# Mutating a nanobody against the glucose-specific EIIA component

The target was the glucose-specific EIIA component of the bacterial phosphotransferase (PTS) system. Its site posed a problem of mixed chemistry: valine, leucine and phenylalanine side chains, which favor burial, lay beside histidines, which can either pack or form hydrogen bonds. A binder had to cover the greasy surface without stranding polar groups.

Target sequence: MSETLILKAPVSGVVYPLERVPDPVFAQKLVGDGLSVDPTDSCLRAPCAGEVIHVHPASHALTLRTAEGVEVLMHIGIDTVSMKGAGFTPRVKAGDRVETGAPLIDFDLDAVATQAKSLLTQIIITSL

Starting nanobody: DVQLVESGGGSVQAGGSLRLSCAASGKSLSLYSIGWFRQAPGKEREGVAAGVVSPGLTYYADSVKGRFTVSLDNAENTVYLQMNSLKPEDTALYYCAAKPPRRFWTLSPEEYDYWGQGTQVTVSS

Structure prediction before any mutation:
Amino acid sequence: MSETLILKAPVSGVVYPLERVPDPVFAQKLVGDGLSVDPTDSCLRAPCAGEVIHVHPASHALTLRTAEGVEVLMHIGIDTVSMKGAGFTPRVKAGDRVETGAPLIDFDLDAVATQAKSLLTQIIITSL
Amino acid sequence: DVQLVESGGGSVQAGGSLRLSCAASGKSLSLYSIGWFRQAPGKEREGVAAGVVSPGLTYYADSVKGRFTVSLDNAENTVYLQMNSLKPEDTALYYCAAKPPRRFWTLSPEEYDYWGQGTQVTVSS
Repeated sequence: MSETLILKAPVSGVVYPLERVPDPVFAQKLVGDGLSVDPTDSCLRAPCAGEVIHVHPASHALTLRTAEGVEVLMHIGIDTVSMKGAGFTPRVKAGDRVETGAPLIDFDLDAVATQAKSLLTQIIITSL
Repeated sequence: DVQLVESGGGSVQAGGSLRLSCAASGKSLSLYSIGWFRQAPGKEREGVAAGVVSPGLTYYADSVKGRFTVSLDNAENTVYLQMNSLKPEDTALYYCAAKPPRRFWTLSPEEYDYWGQGTQVTVSS
């Protein structure tokens, strides 16, 4: 029981294996293992309770740390850093504590679909 | 396995900008965690920026956040540190470093495997 972390889907959509992501850092699992989602909604939500430890300045990526010390990276889309924050609105900042389902980042799904390489959004457990 | 060479250091007036380069040979930097560190005389080496640059997973020390930016030129296998709004407190010898991309946000120099020789940045009032 204490060795199991249950994650709620942080965004609605169709699940894809991480290997299908068009970025070798994610596809080769270099930063950790997980999955990707082709999103159908526009709000990234906390998959579990924890502390926000990083929000990228471009607001396309966020890392949450659980009480057990597990770090969950969520990365919206591919090449979305190049949008320089356009279309992303963070709802939290580093240091915030969140519960499962709390809104983390609002994103403009249409803008990401038209400007980014992919909408595929990664949910990754980084190595301990 | 990978050799790192910094360049682009120099002297600049406060408020100015410099861009440091970290060119690599041997391995593609896009698949490494890259760190930028600095060491002022009489101080310990401190982390300035870290991350896996290709997917845009970059993190900064509070003292430089908003002023410094890391970028990658994959074709040139070179990582850059753009330093804007420079202050005299930024005067230091600057190093780039690389590691496998675990704990890619870490600013702890002990976790980095490969290091450049350093490039001096001097910011005058």

Residues are numbered sequentially along each chain, not by an antibody scheme. Every structure and outcome here came from computation, and none was measured in an assay.

The binder initially met the target through all three CDR loops and framework Tyr60, with CDR2 lying against the histidines. Each variant was compared with the template, meaning the best design up to that point.

## Threonine 58 to valine

For the threonine 58 to valine variant, the interface was predicted to bind better. In CDR2, Thr58 had hydrogen-bonded to target His56 through both backbone and side chain, whereas valine only grazed it. Binder Val52 gained packing on target Val31, while binder Phe104 and Trp105 lost target Leu73 and Glu71, respectively. These contacts did not readily explain the gain. The variant became the template.

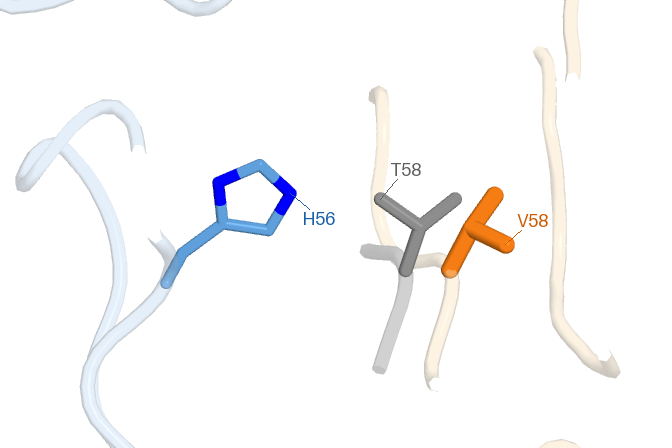
Threonine 58 to valine beside target His56, with the old side chain gray, the new one orange and target residues blue. Only one of the repeated predictions is pictured each time, with dashes for its possible hydrogen bonds; only those that persist from model to model count as bonds in the text.

## Valine 58 to threonine and proline 109 to alanine

Valine 58 to threonine with proline 109 to alanine gave a predicted loss of affinity. The restored threonine merely brushed target His56, without recovering its hydrogen bonds, and CDR3 position 109 made no steady contact before or after. Binder Val52 lost target Val31, and binder Ser54 lost a hydrogen bond to target Asp23. Neither mutation could be blamed separately, and the template stood.

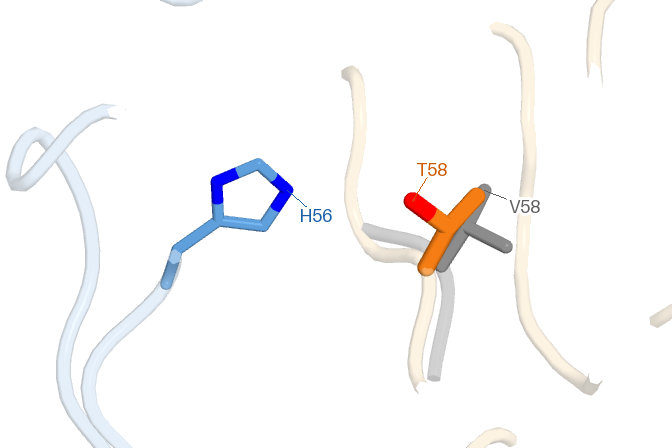
Valine 58 to threonine, shown with target His56.

## Tyrosine 59 to phenylalanine

Per the model, tyrosine 59 to phenylalanine probably impaired recognition of the target. Either ring packed against target His54 from this CDR2 position, so the contacts offered no explanation for the cost of removing the hydroxyl. The template kept tyrosine.

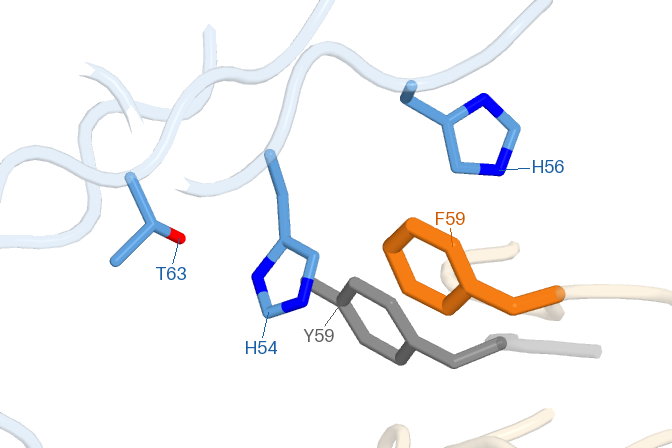
Tyrosine 59 to phenylalanine near target His54, His56 and Thr63.

## Valine 58 to threonine and arginine 103 to tyrosine

Combining valine 58 to threonine with arginine 103 to tyrosine led to a large drop in predicted affinity. In the template, Val58 had lightly touched target His56, and Arg103 in CDR3 had skimmed target Ser127 and Leu128. The variant could not be placed reliably on the target. Trading a flexible cation for a rigid ring may have contributed, but that mutation was not isolated. Both were discarded.

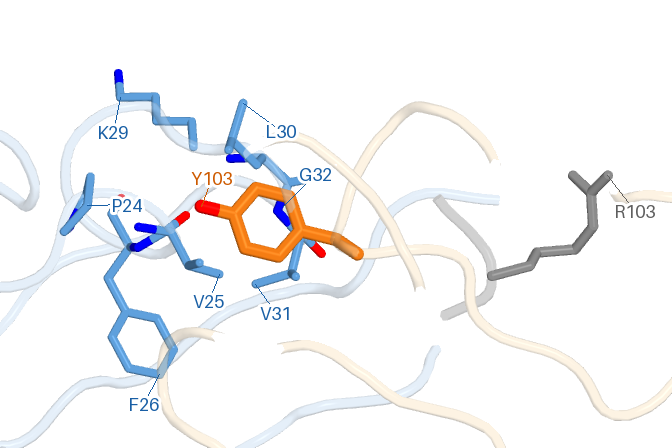
Arginine 103 to tyrosine, overlaid on the earlier design's pose, with target Phe26, Leu30 and Val31 among the residues drawn.

## Leucine 31 to serine

The binder bearing leucine 31 to serine was expected to hold the target less well than the template. From CDR1, Leu31 had rested on target Pro24 and Leu30, while serine made no lasting contact. A short polar side chain presumably left this nonpolar patch uncovered, and renewed packing of binder Phe104 on target Leu73 did not compensate. Leucine stayed.

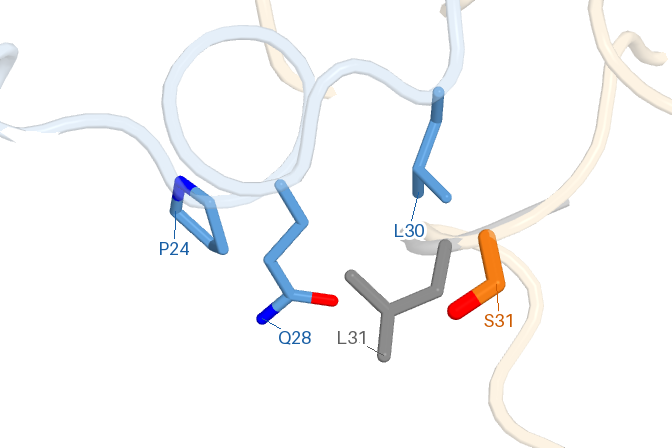
Leucine 31 to serine near target Pro24, Gln28 and Leu30.

## Proline 55 to isoleucine and leucine 57 to phenylalanine

With proline 55 to isoleucine and leucine 57 to phenylalanine, the modelled interface bound far worse. Binder Pro55 had packed on target Val25 and Phe26, with a backbone hydrogen bond to His75, and binder Leu57 had lain against target Phe26 and His75. No dependable binding mode emerged for the variant. Both replacements were hydrophobic but larger, suggesting crowding at one or both CDR2 positions. Neither was kept.

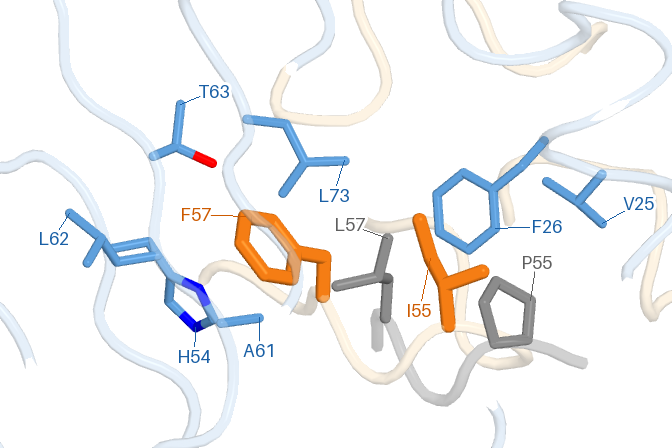
Proline 55 to isoleucine and leucine 57 to phenylalanine, with target residues including Val25, Phe26 and Leu73.

## Tyrosine 59 to phenylalanine and phenylalanine 104 to tyrosine

For tyrosine 59 to phenylalanine together with phenylalanine 104 to tyrosine, the predicted outcome was a gain of affinity. Phe59 packed on target His56 as well as His54, and Tyr104 in CDR3 kept its predecessor's contact with target Val31.

CDR2 contacts also shifted. Binder Pro55 added packing on target His75 and a backbone hydrogen bond to His60, and binder Leu57 met target His56. Binder Val52 lost target Val25, while hydrogen bonds from binder Ser54 to target Asp23 and from the binder's Gly56 backbone to target His56 disappeared.

Since Phe59 alone had been unfavorable, the comparison pointed to Tyr104, either itself or in partnership with Phe59, although no specific partner for its hydroxyl was evident. Both mutations entered the template.

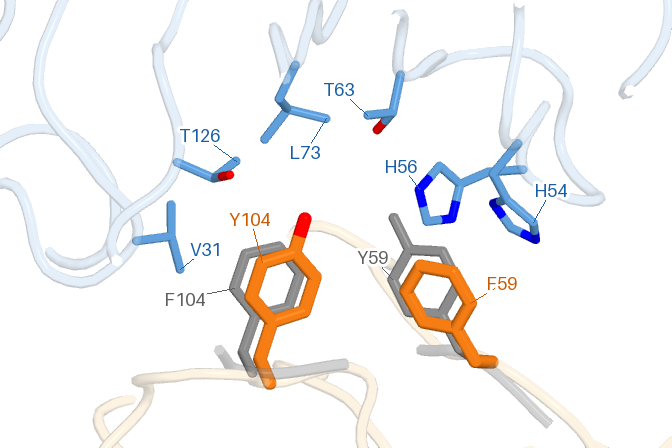
Tyrosine 59 to phenylalanine and phenylalanine 104 to tyrosine, with target residues including Val31, His54 and His56.

## Proline 55 to arginine

According to the model, proline 55 to arginine probably did severe harm to recognition. Proline had nestled against target Val25, Phe26 and His75, its backbone hydrogen-bonding to His60 and His75. With arginine, the binder found no convincing placement. A long, charged side chain likely suited this largely nonpolar recess poorly, and the template was unchanged.

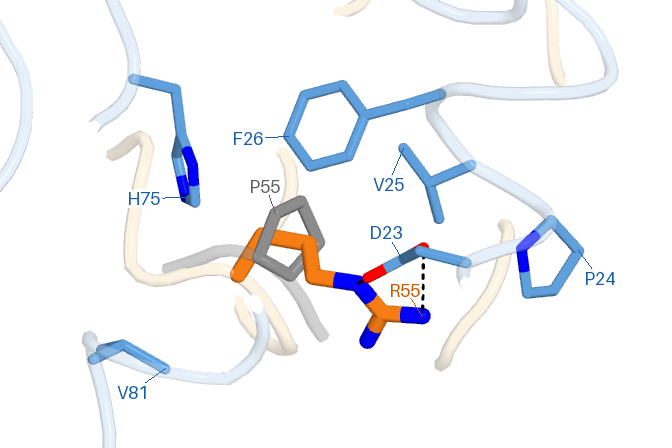
Proline 55 to arginine among target residues including Val25, Phe26 and His75.

## Proline 55 to valine

The proline 55 to valine variant showed a gain in predicted affinity. Valine gave up packing on target His75 but kept Val25, Phe26 and the backbone hydrogen bonds to His60 and His75. Binder Val58 gained backbone hydrogen bonds to target His54 and His56, and binder Val52 moved from target Val31 to Val25. Valine is nonpolar and close to proline in size, and removing the ring may have let the loop settle against the histidines. It was carried forward.

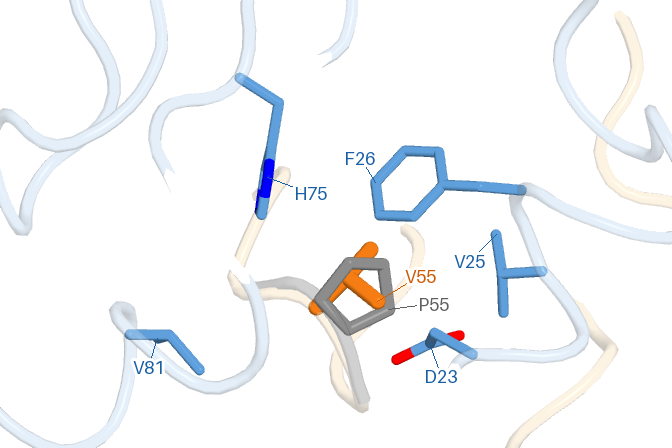
Proline 55 to valine among target residues including Val25, Phe26 and His75.

## Glycine 56 to serine

Carrying glycine 56 to serine, the binder was predicted to grip the target far more weakly than the template. This CDR2 glycine had only lightly touched target His56, Pro57, His60 and Val81, yet the serine variant had no trustworthy pose. There may have been no room for a side chain, or the loop may have needed backbone angles that favor glycine. Glycine was retained.

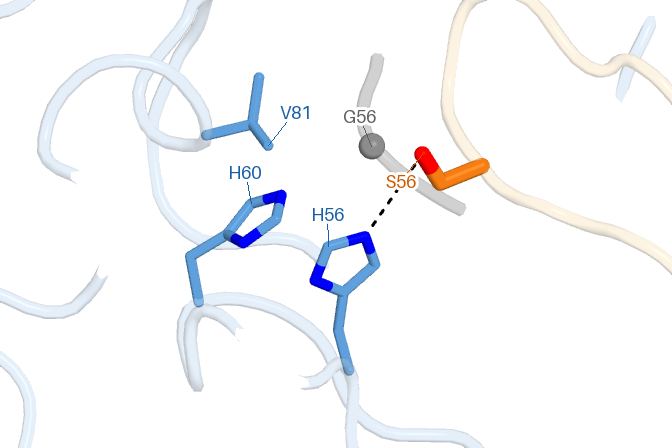
Glycine 56 to serine near target His56, His60 and Val81.

## Leucine 57 to serine and tryptophan 105 to tyrosine

For the variant with leucine 57 to serine and tryptophan 105 to tyrosine, computed binding was much worse. Leu57 had packed on target His56 and Leu73, and Trp105 in CDR3 on target Leu128. The variant's position on the target was uncertain. Each mutation removed nonpolar surface, a plausible cause, but their shares could not be separated. Both were dropped.

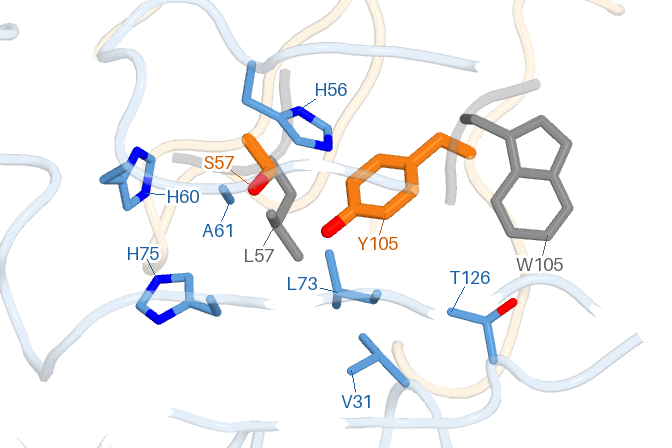
Leucine 57 to serine and tryptophan 105 to tyrosine, overlaid on the earlier design's pose, with target residues including His56, Leu73 and Thr126.

## Tyrosine 104 to leucine

Tyrosine 104 to leucine brought a large predicted loss of affinity. Tyrosine had covered target Val31, as phenylalanine had earlier, but leucine yielded no credible complex. This suggested that a broad aromatic ring mattered more than hydrophobicity alone. The template kept Tyr104.

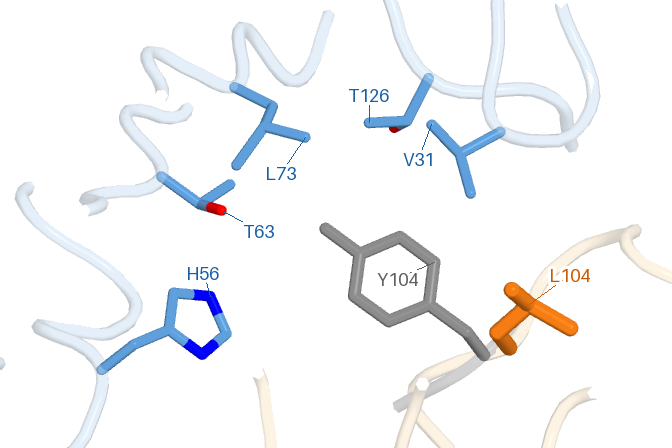
Tyrosine 104 to leucine, overlaid on the earlier design's pose, with target residues including Val31, Leu73 and Thr126.

## Leucine 31 to isoleucine

In the model, leucine 31 to isoleucine probably left recognition intact. Isoleucine packed on target Pro24 and Leu30 just as leucine had. Taken with the serine result, this implied that the patch needed nonpolar bulk but tolerated different branching. With no clear gain, leucine remained.

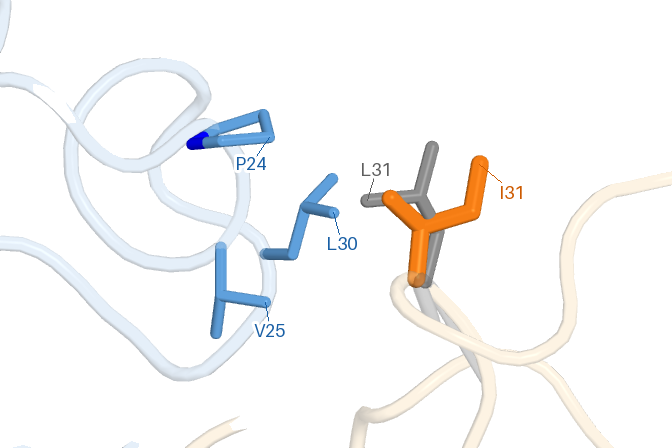
Leucine 31 to isoleucine beside target Pro24, Val25 and Leu30.

## Leucine 57 to tyrosine

The leucine 57 to tyrosine variant fell steeply in predicted affinity. Leucine's packing on target His56 and Leu73 gave way to an unresolved binding mode. The larger, hydroxyl-bearing ring probably did not fit there, consistent with the earlier pair containing phenylalanine. The template stood.

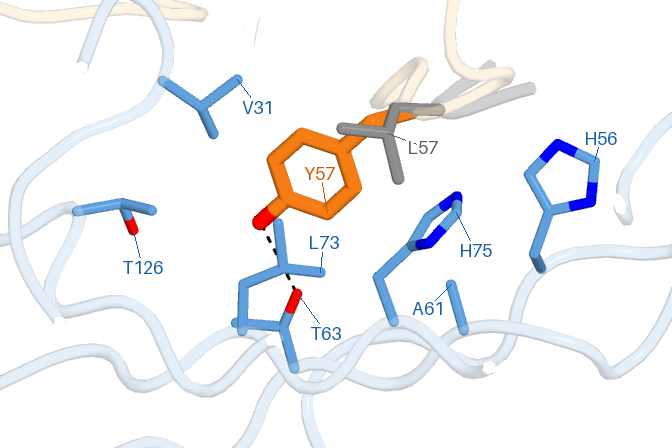
Leucine 57 to tyrosine among target residues including His56, Leu73 and His75.

## Leucine 57 to valine

The binder bearing leucine 57 to valine was expected to stick far less well than the template. Where leucine had reached target His56 and Leu73, valine left the binder without a reliable pose. Although nonpolar, it is shorter and branches nearer the backbone, so reach and shape appeared to matter here. Leucine was kept.

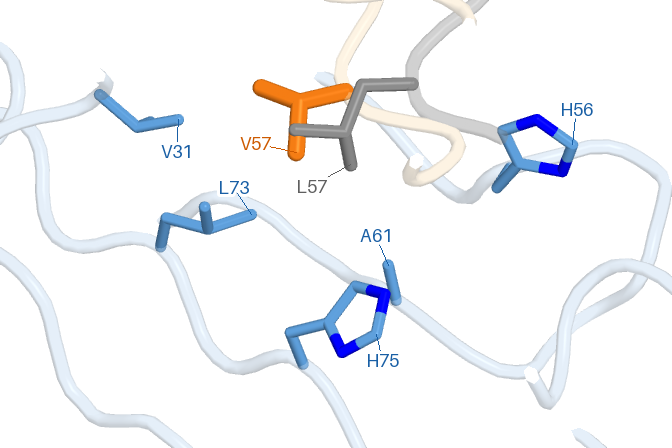
Leucine 57 to valine among target residues including His56, Leu73 and His75.

## The final design

The best design combined proline 55 to valine, threonine 58 to valine, tyrosine 59 to phenylalanine and phenylalanine 104 to tyrosine. It was predicted to bind far better than the starting nanobody, with moderate confidence in the modelled interface.

Final sequence: DVQLVESGGGSVQAGGSLRLSCAASGKSLSLYSIGWFRQAPGKEREGVAAGVVSVGLVFYADSVKGRFTVSLDNAENTVYLQMNSLKPEDTALYYCAAKPPRRYWTLSPEEYDYWGQGTQVTVSS

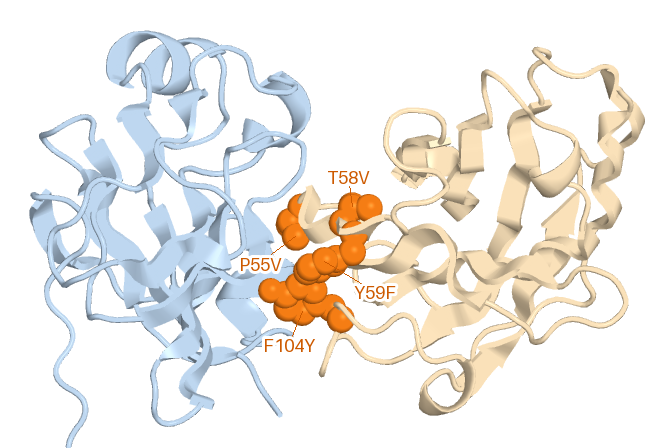
The whole final complex, with the target pale blue, the binder pale orange and side chains that differ from the start as orange spheres.

## What this target wants from a binder

The predictions favored a closely fitted CDR2: compact, nonpolar valine at 55 against target Val25 and Phe26, glycine at 56, and leucine at 57 against target His56 and Leu73. Valine was preferred at 58, and the backbone at 55 and 58 supplied hydrogen bonds to the target's histidines. Position 59 presented a ring to target His54 and His56, with phenylalanine favored only alongside Tyr104.

Around that core, the predictions favored leucine or isoleucine at 31 for target Pro24 and Leu30, and an aromatic ring at 104 for target Val31. Binder Trp105 packed on target Leu128 and Arg103 hydrogen-bonded to its backbone, though neither was mutated alone. Binder Val52, Tyr60 and Pro101 added untested packing on target Val25, Pro57 and Leu30, respectively.

The predictions argued against arginine at 55, serine at 31 or 56, leucine at 104, and either a larger or a smaller side chain at 57.